Interviewer: The site centres on a loop arginine of the target, the Mut7-C RNAse domain-containing protein from a Candidatus Bathyarchaeota archaeon. The target sequence is: MGDPSFILDGMLGSLARWLRIAGYDSIYYRGLDDNLLLVEIMSFSRIMLTRDRELFQRSQKLGLRSMYLESEEVKVQLSHLKTELGVELSATNSRCPRCNGSLRKTPKADVQDLVPAESFNAFDEFWVCGTCSRAYWKGSHWEKIRETLDST

The binder is an antibody Fv, which starts as: VH: QVQLQESGPGLVKPSETLSLTCTVSGGSTSINDSDWGWIRQPPGKGLEWIGSILQFGMTEYNPSLKSRVTISVDTSKNQFSLKMNSMTAADTAVYYCAREPEGDVTAEGPSGSDPIDYWGQGTLVTVSS VL: QSALTQPPSVSGAPGQRVAISCTGSSASLSGGFDVHWYQQLPRTAPKLLIYGENQNSSGVPDRFSGSQSGTSASLVITGLQPEDEADYFCQSWDPGLNADVFGTGTKVTVL

Computed backbone of the complex, before any changes:
Amino acid sequence: MGDPSFILDGMLGSLARWLRIAGYDSIYYRGLDDNLLLVEIMSFSRIMLTRDRELFQRSQKLGLRSMYLESEEVKVQLSHLKTELGVELSATNSRCPRCNGSLRKTPKADVQDLVPAESFNAFDEFWVCGTCSRAYWKGSHWEKIRETLDST
Amino acid sequence: QVQLQESGPGLVKPSETLSLTCTVSGGSTSINDSDWGWIRQPPGKGLEWIGSILQFGMTEYNPSLKSRVTISVDTSKNQFSLKMNSMTAADTAVYYCAREPEGDVTAEGPSGSDPIDYWGQGTLVTVSS
Amino acid sequence: QSALTQPPSVSGAPGQRVAISCTGSSASLSGGFDVHWYQQLPRTAPKLLIYGENQNSSGVPDRFSGSQSGTSASLVITGLQPEDEADYFCQSWDPGLNADVFGTGTKVTVL
């Protein structure tokens, strides 16, 4: 069985980005019609994550895969997902946290104009999003990200 | 409701560094749970994005400014900051801090930019001898 | 720096319709990135008006609407009112510039 993919309601944007960093295809669904949301879940076999109890109850009645998240705190939300769904939360094979696009390891020479000069000079490995062209590297912020995921 | 308040000097000498702080208050969650940005507007002119800091501490800077700009977060004070080196008269502007909530409105399309749903009141920074 | 071009001004009488175009570079709007619109009343900070191409922000009346096609986006104001006199800016991500960009701005004048 492949890795799960998620759809998150408008109160869970922060969680969506953490899941993308952890390598999960995660879309953040803001303020849209419940019918469009249900179509998306069924069409792409996504697990719905929500803090809306009424929406959760509706999805359960329809037999859809969903999970209600009581806490507003992202670390608690991540721990809850790990416990309930058995997902691995590690910062490997990340997706773009901005747009959910696939990241492609990119030769250093090709990113010189995409990254700050200090980062370009200090690091040798870079990834570029194939959708939005943002560049990423494993700096000090990456160590904090990894520690947060490991502590869940 | 979330409230954003810029603070810092209104006058900066040429070649010196601008340092601004934005204090976040109100009904927001942790400052680490959202994206934050800095935008400026020269008097009588349009808006220019300076840079953003994402909830993970990742930074994005306008390429025209990125050699001079640093954005950081202080979670213990619920604040984020802008430093801009080597100020010139062309940097005279109203500086706004901003909240950028994540928002994908479709499953297929890239959102690209987050909308800016809360703006600070703005602070005029004049660069003058 | 801006890769999004808007007309410098548009005008209309009360009750009329005005449209503000936002035309992008080959990379920004043609890549399908959402456009957001802001209203800036005189001597105030900008305010989010339209996000995600066509979604009205909270409290924004239905006479404001947005659309996007190809390399262009449009903000339409119907039933123009005196309080709509303001500057209007579009915004989008430009992957070619690797930057978040605002349009050049449009002043709406109510005659």
């Amino acid at each position: 069985m492949g890795d799960p993919s998620f759809i998150l309601d408008g109160m869970l944007g922060s969680l969506a980005r953490w899941l993308r960093i952890a390598g999960y295809d995660s879309i953040y669904y803001r303020g849209l019609d419940d019918n469009l949301l249900l179509v998306e879940i069924m069409s792409f076999s996504r697990i719905m994550l929500t803090r809306d109890r009424e929406l959760f109850q509706r999805s359960q009645k329809l037999g859809l895969r969903s999970m209600y998240l009581e806490s507003e705190e992202v670390k608690v939300q991540l721990s809850h997902l790990k416990t309930e769904l058995g997902v691995e939360l590690s910062a490997t094979n990340s997706r773009c946290p901005r747009c959910n696009g696939s990241l492609r390891k990119t030769p250093k020479a090709d990113v010189q104009d995409l990254v700050p000069a200090e980062s370009f000079n200090a690091f040798d490995e870079f990834w570029v999003c194939g959708t939005c062209s943002r560049a990423y590297w494993k700096g000090s912020h990456w160590e904090k990200i990894r520690e947060t995921l490991d502590s869940t | 409701q979330v409230q954003l308040q810029e603070s810092g000097p209104g006058l900066v000498k040429p070649s010196e560094t601008l340092s601004l702080t934005c204090t976040v208050s109100g009904g927001s969650t942790s400052i680490n749970d959202s994206d934050w940005g800095w935008i400026r507007q020269p008097p009588g002119k349009g808006l220019e994005w300076i840079g953003s800091i994402l909830q993970f501490g990742m930074t994005e800077y306008n390429p025209s400014l990125k050699s001079r700009v640093t954005i950081s977060v202080d979670t213990s004070k619920n604040q984020f900051s802008l430093k801009m080196n080597s100020m010139t008269a062309a940097d005279t502007a109203v500086y706004y801090c901003a909240r950028e909530p994540e928002g994908d409105v479709t499953a297929e399309g890239p959102s690209g930019s987050d909308p800016i749903d809360y703006w600070g009141q703005g602070t005029l920074v004049t660069v003058s001898s | 720096q801006s890769a999004l071009t808007q007309p410098p001004s548009v005008s209309g009488a009360p009750g009329q319709r005005v449209a503000i175009s936002c035309t992008g570079s080959s990379a920004s709007l043609s890549g399908g990135f959402d456009v957001h619109w802001y209203q800036q009343l005189p001597r105030t900070a900008p305010k989010l008006l339209i996000y995600g191409e066509n979604q009205n922000s909270s409290g924004v009346p239905d006479r404001f609407s947005g659309s996007q096609s190809g390399t262009s986006a449009s903000l339409v104001i119907t039933g123009l009112q005196p309080e709509d006199e303001a500057d209007y800016f579009c915004q989008s991500w430009d992957p070619g510039l690797n930057a978040d960009v605002f349009g050049t701005g449009t002043k709406v004048t109510v005659l």

What surrounds that arginine?

Designer: Target Arg98 is ringed by heavy-chain Asp35, Glu60, Glu100 and Asp114, with target Arg17 and Arg134 sharing some of those partners. Numbering runs sequentially along each chain, without an antibody scheme. All structures and outcomes here are computed, not measured. The parent is the best design so far.

Interviewer: Would heavy-chain Leu54 to Asn strengthen the grip on the target?

Designer: No, the predicted grip is far weaker. In CDR-H2, Leu54 rests against target Arg98, whereas the mutant cannot be placed reliably on the target. Arginine has a greasy stem, which leucine presumably covers better than a polar amide does.

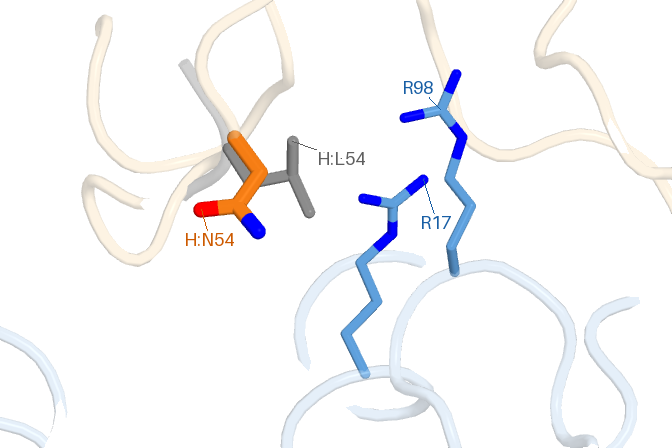
Heavy-chain Leu54 to Asn near target Arg17 and Arg98, with the old side chain gray, the new one orange and target residues blue. Here and below, any dashes link polar atoms that lie close in one sampled model; the text goes by what most predictions agree on, which may be fewer bonds.

Interviewer: Is heavy-chain Glu102 to Gln worth making?

Designer: Probably not; binding is predicted to fall. This CDR-H3 glutamate forms salt bridges with target Arg17 and Arg20 and lies against Gly13, Arg17 and Tyr28. Glutamine touches only Gly13 and Ser14, so it seems to surrender both charge pairing and packing with little in return.

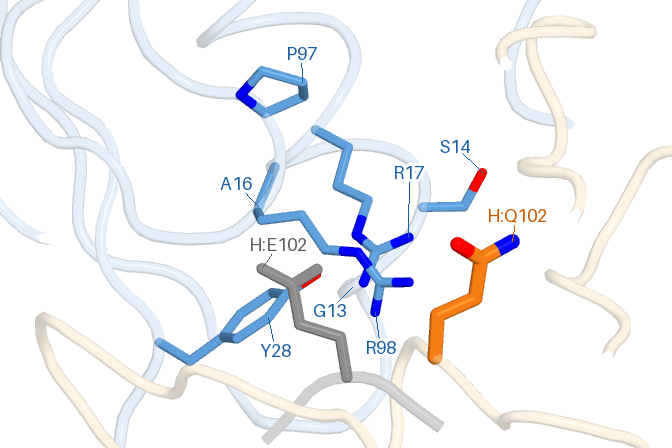
Heavy-chain Glu102 to Gln, with target residues including Gly13, Ser14, Arg17 and Tyr28.

Interviewer: Is the heavy-chain Pro101 to Arg mutant a stronger binder?

Designer: No, it is predicted to bind about as well. Pro101, in CDR-H3, only grazes target Arg30. Arginine puts a like charge near that residue, but a flexible side chain may accommodate this cheaply.

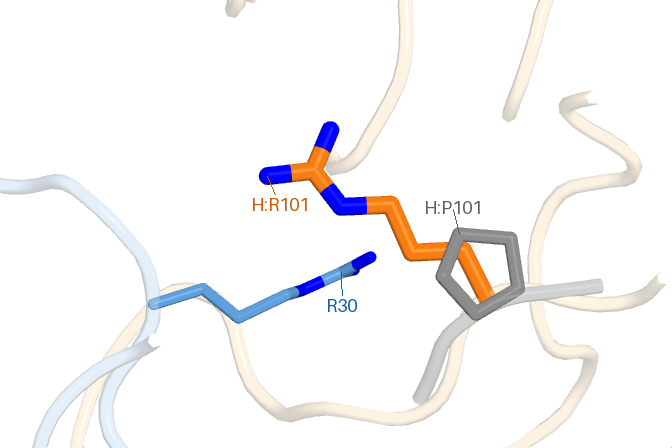
Heavy-chain Pro101 to Arg beside target Arg30.

Interviewer: Would heavy-chain Asn32 to Ser loosen the grip?

Designer: No, the modelled grip stays about the same. Neither side chain makes lasting contact with the target from this CDR-H1 position, so the interface has little to gain or lose.

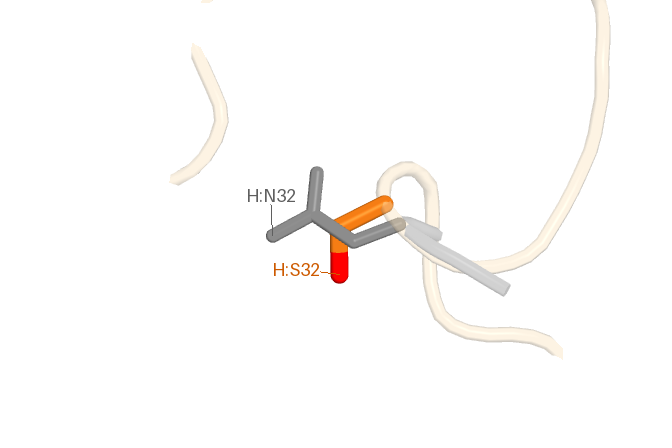
Heavy-chain Asn32 to Ser, with no target residue near enough to draw.

Interviewer: Does heavy-chain Phe56 to Asn improve binding?

Designer: No, a large regression is predicted. From CDR-H2, Phe56 nestles against target Arg17, Trp18, Ile21 and Ile145, a largely hydrophobic patch on the helices. With asparagine, no dependable binding arrangement emerges. A small polar group probably cannot stand in for the ring.

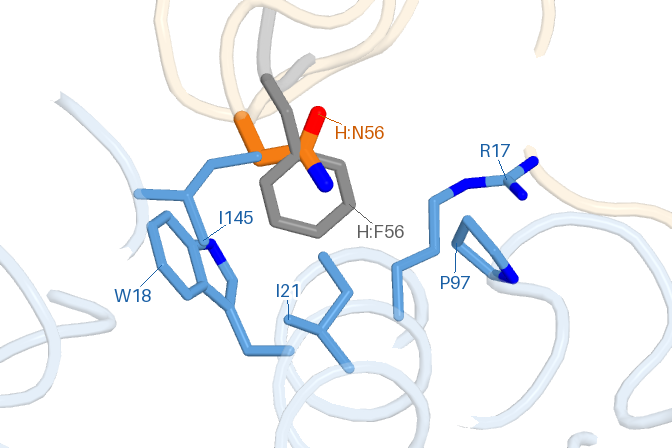
Heavy-chain Phe56 to Asn, with target residues including Arg17, Trp18, Ile21 and Ile145.

Interviewer: Does heavy-chain Glu100 to Asp compromise binding relative to the parent?

Designer: Yes, severely, according to the prediction. Glu100 reaches from CDR-H3 to form a salt bridge with target Arg98. Aspartate has the same charge but is one carbon shorter and hardly reaches it. Distance appears to matter as much as charge here.

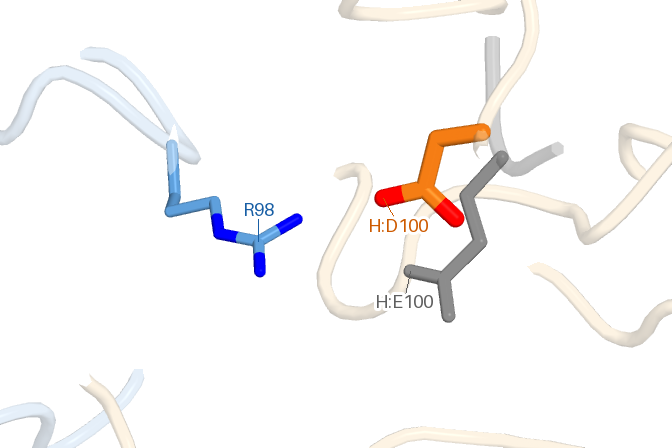
Heavy-chain Glu100 to Asp beside target Arg98.

Interviewer: Would heavy-chain Pro101 to Leu strengthen the grip?

Designer: Yes, stronger binding is predicted, and this mutant becomes the parent. Leucine settles against target Arg30, which proline merely brushes, and heavy-chain Glu102 gains a backbone hydrogen bond to Arg30. Heavy-chain Asp35 loses its salt bridge to target Arg98, and heavy-chain Lys66 its hydrogen bond to the backbone of target Asp113. Uncharged packing seems to outweigh those losses. Since arginine brings no gain, removing proline is apparently not enough.

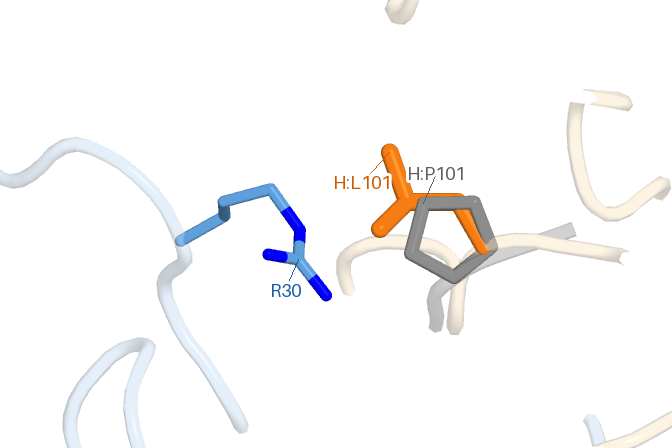
Heavy-chain Pro101 to Leu beside target Arg30.

Interviewer: What about heavy-chain Ser113 to Tyr? Is it worth it?

Designer: Probably not; a drop in binding is expected. Ser113, in CDR-H3, scarcely meets target Arg134. Tyrosine lies against target Arg98 and Arg134 and hydrogen bonds to the latter. The heavy-chain Asp35 bridge to Arg98 returns too, and heavy-chain Met58 and Glu60 add packing. These gains do not explain the drop; the ring may strain the loop.

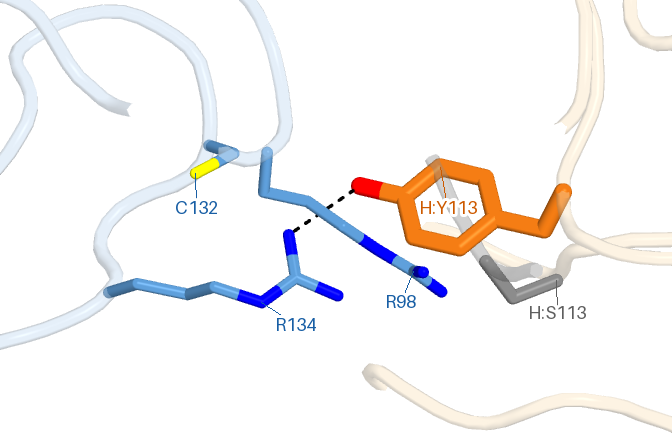
Heavy-chain Ser113 to Tyr near target Arg98, Cys132 and Arg134.

Interviewer: Is the heavy-chain Met58 to Phe mutant a stronger binder?

Designer: No, it is predicted to be weaker. In this parent, Met58 of CDR-H2 fits against target Ile21, Tyr136, His141 and Trp142. Phenylalanine keeps those neighbours and adds Pro97 and Ile145, so the contacts leave the loss unexplained. Touching more surface need not mean fitting better.

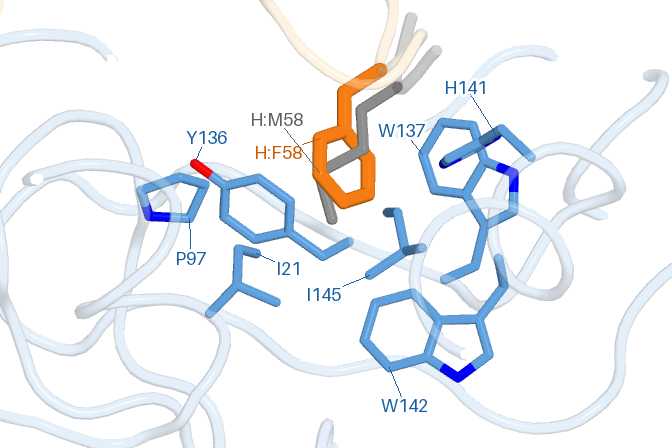
Heavy-chain Met58 to Phe, with target residues including Ile21, Pro97, Tyr136, His141, Trp142 and Ile145.

Interviewer: Would heavy-chain Ser113 to Val loosen the grip?

Designer: Yes, the computed grip loosens. Valine, like serine, only skims target Arg134, while light-chain Asn98 gains a hydrogen bond to the backbone of target Leu114. No lost contact accounts for the result. With tyrosine also faring worse, the loop may simply prefer a small residue here.

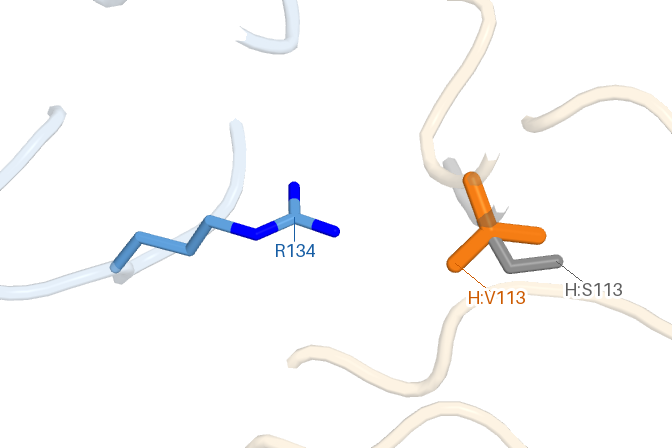
Heavy-chain Ser113 to Val beside target Arg134.

Interviewer: Does heavy-chain Glu102 to Phe improve binding?

Designer: Yes, an improvement is predicted, and it carries forward alongside heavy-chain Leu101. In this parent, Glu102 lies against target Gly13, Arg17 and Tyr28 but no longer shows its original salt bridges. Phenylalanine keeps that packing and the backbone hydrogen bond to Arg30, and adds Ser14. Heavy-chain Asp35 also regains its bridge to target Arg98. A flat ring plausibly suits the surface exposed by glycine, arginine and tyrosine. Glutamine loses part of that packing in the starting design, so coverage may matter more than charge.

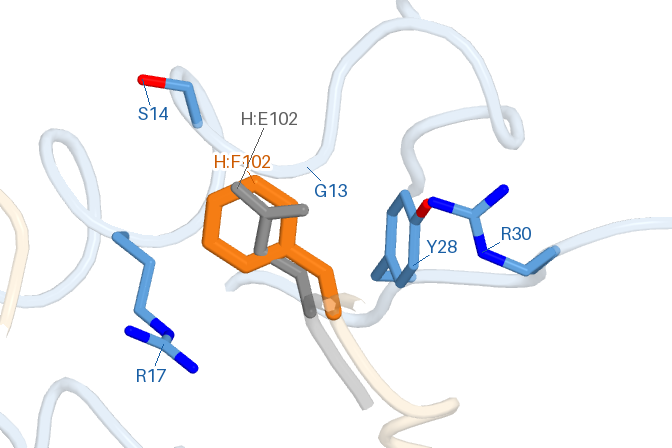
Heavy-chain Glu102 to Phe among target Gly13, Ser14, Arg17, Tyr28 and Arg30.

Interviewer: On this parent, does heavy-chain Met58 to Phe compromise binding?

Designer: No, it roughly matches the parent in the prediction, and methionine stays. Met58 here touches target Tyr136, His141 and Trp142, and the ring adds Ile21, Pro97 and Ile145. Heavy-chain Lys66 also picks up target Val115, Pro116 and the backbone of Asp113. That might offset some cost of the ring, but neither parent benefits from it.

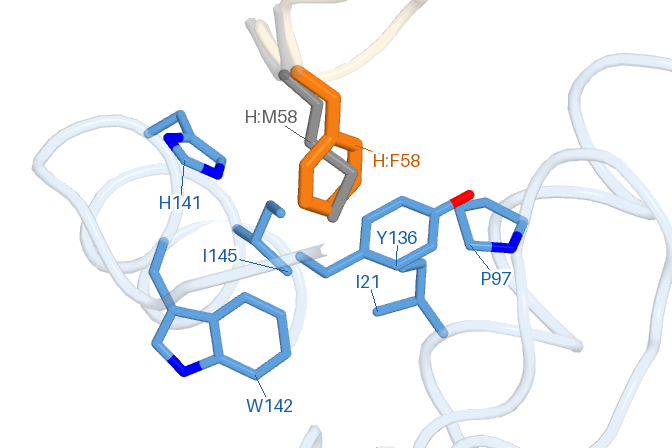
Heavy-chain Met58 to Phe among target Ile21, Pro97, Tyr136, His141, Trp142 and Ile145.

Interviewer: Would light-chain Gly96 to Ser strengthen the grip?

Designer: No, predicted binding stays roughly where it is. This CDR-L3 position has no persistent target contact with either residue, and the loop seems to tolerate the small addition.

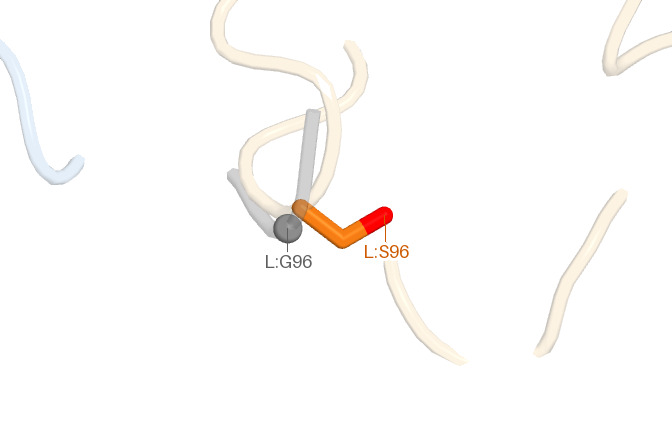
Light-chain Gly96 to Ser, with no target residue near enough to draw.

Interviewer: Is heavy-chain Asp33 to Asn worth making?

Designer: Probably not; binding is predicted to fall sharply. Asp33, in CDR-H1, only brushes target Ser14, and asparagine brushes Ser14 and Val74. Elsewhere, heavy-chain Asp35 loses its bridge to target Arg98 and heavy-chain Met58 loses target Trp142. That bridge also disappears with the favourable Leu101 mutation, so it is an incomplete explanation. Asp33 may organise the loops or help offset the site's positive charge.

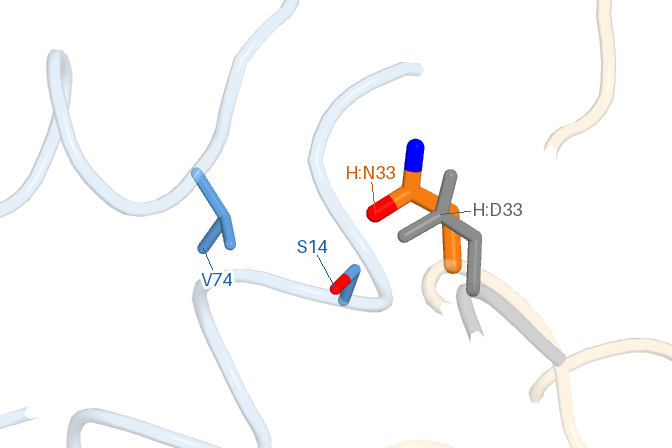
Heavy-chain Asp33 to Asn near target Ser14 and Val74.

Interviewer: Is the heavy-chain Val105 to Thr mutant a stronger binder?

Designer: No, it is expected to bind about as well. Val105, in CDR-H3, sits against target Arg20 and Cys99. Threonine instead hydrogen bonds to Arg20 and touches Ile27, while heavy-chain Asp104 gains contact with target Arg30. Both versions keep a main-chain hydrogen bond with target Tyr28, and the side-chain exchange looks like an even trade.

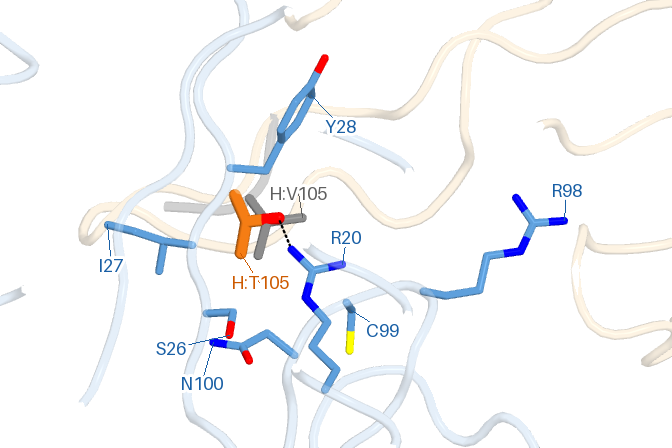
Heavy-chain Val105 to Thr, with target residues including Arg20, Ile27, Tyr28 and Cys99.

Interviewer: Would heavy-chain Glu60 to Arg loosen the grip?

Designer: Yes, the predicted grip loosens drastically. Glu60, in CDR-H2, forms salt bridges with target Arg98 and Arg134. The mutant has no trustworthy modelled position on the target, probably because reversing the charge turns attraction into repulsion.

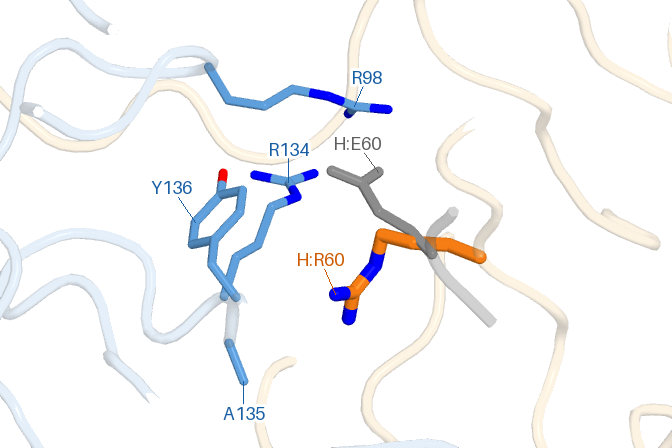
Heavy-chain Glu60 to Arg near target Arg98, Arg134, Ala135 and Tyr136.

Interviewer: Which design is best overall?

Designer: The one combining heavy-chain Pro101 to Leu and Glu102 to Phe. It is predicted to bind far better than the start, with a confidently modelled interface. Its sequence is: VH: QVQLQESGPGLVKPSETLSLTCTVSGGSTSINDSDWGWIRQPPGKGLEWIGSILQFGMTEYNPSLKSRVTISVDTSKNQFSLKMNSMTAADTAVYYCARELFGDVTAEGPSGSDPIDYWGQGTLVTVSS VL: QSALTQPPSVSGAPGQRVAISCTGSSASLSGGFDVHWYQQLPRTAPKLLIYGENQNSSGVPDRFSGSQSGTSASLVITGLQPEDEADYFCQSWDPGLNADVFGTGTKVTVL

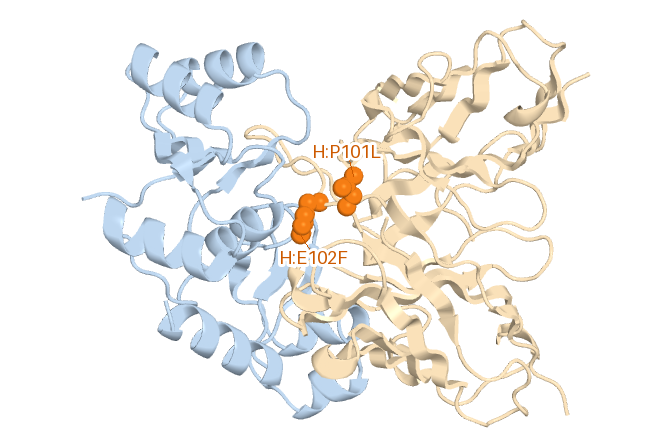
The whole final complex, with the target pale blue, the binder pale orange and side chains that differ from the start as orange spheres.

Interviewer: What does this target want from a binder?

Designer: The predictions favour acids placed precisely around target Arg98, Arg17 and Arg134. Heavy-chain Glu100 needs its length and heavy-chain Glu60 its negative charge, while heavy-chain Asp35 and Asp114 complete the network, though neither is varied. Heavy-chain Asp33 is worth keeping despite its slight contact.

Around those charges, the predictions favour hydrophobic side chains on the heavy chain: Leu54 on target Arg98, Phe56 on the Trp18 patch, Leu101 on Arg30, and Phe102 across Gly13, Arg17 and Tyr28. Light-chain Phe33 and Trp93 add contacts near target Cys132, also untested. The changes to avoid on the heavy chain are small polar replacements for Leu54 or Phe56, shortening Glu100, reversing the charge of Glu60, neutralising Asp33, and adding bulk at Ser113 or Met58 just to make more contacts.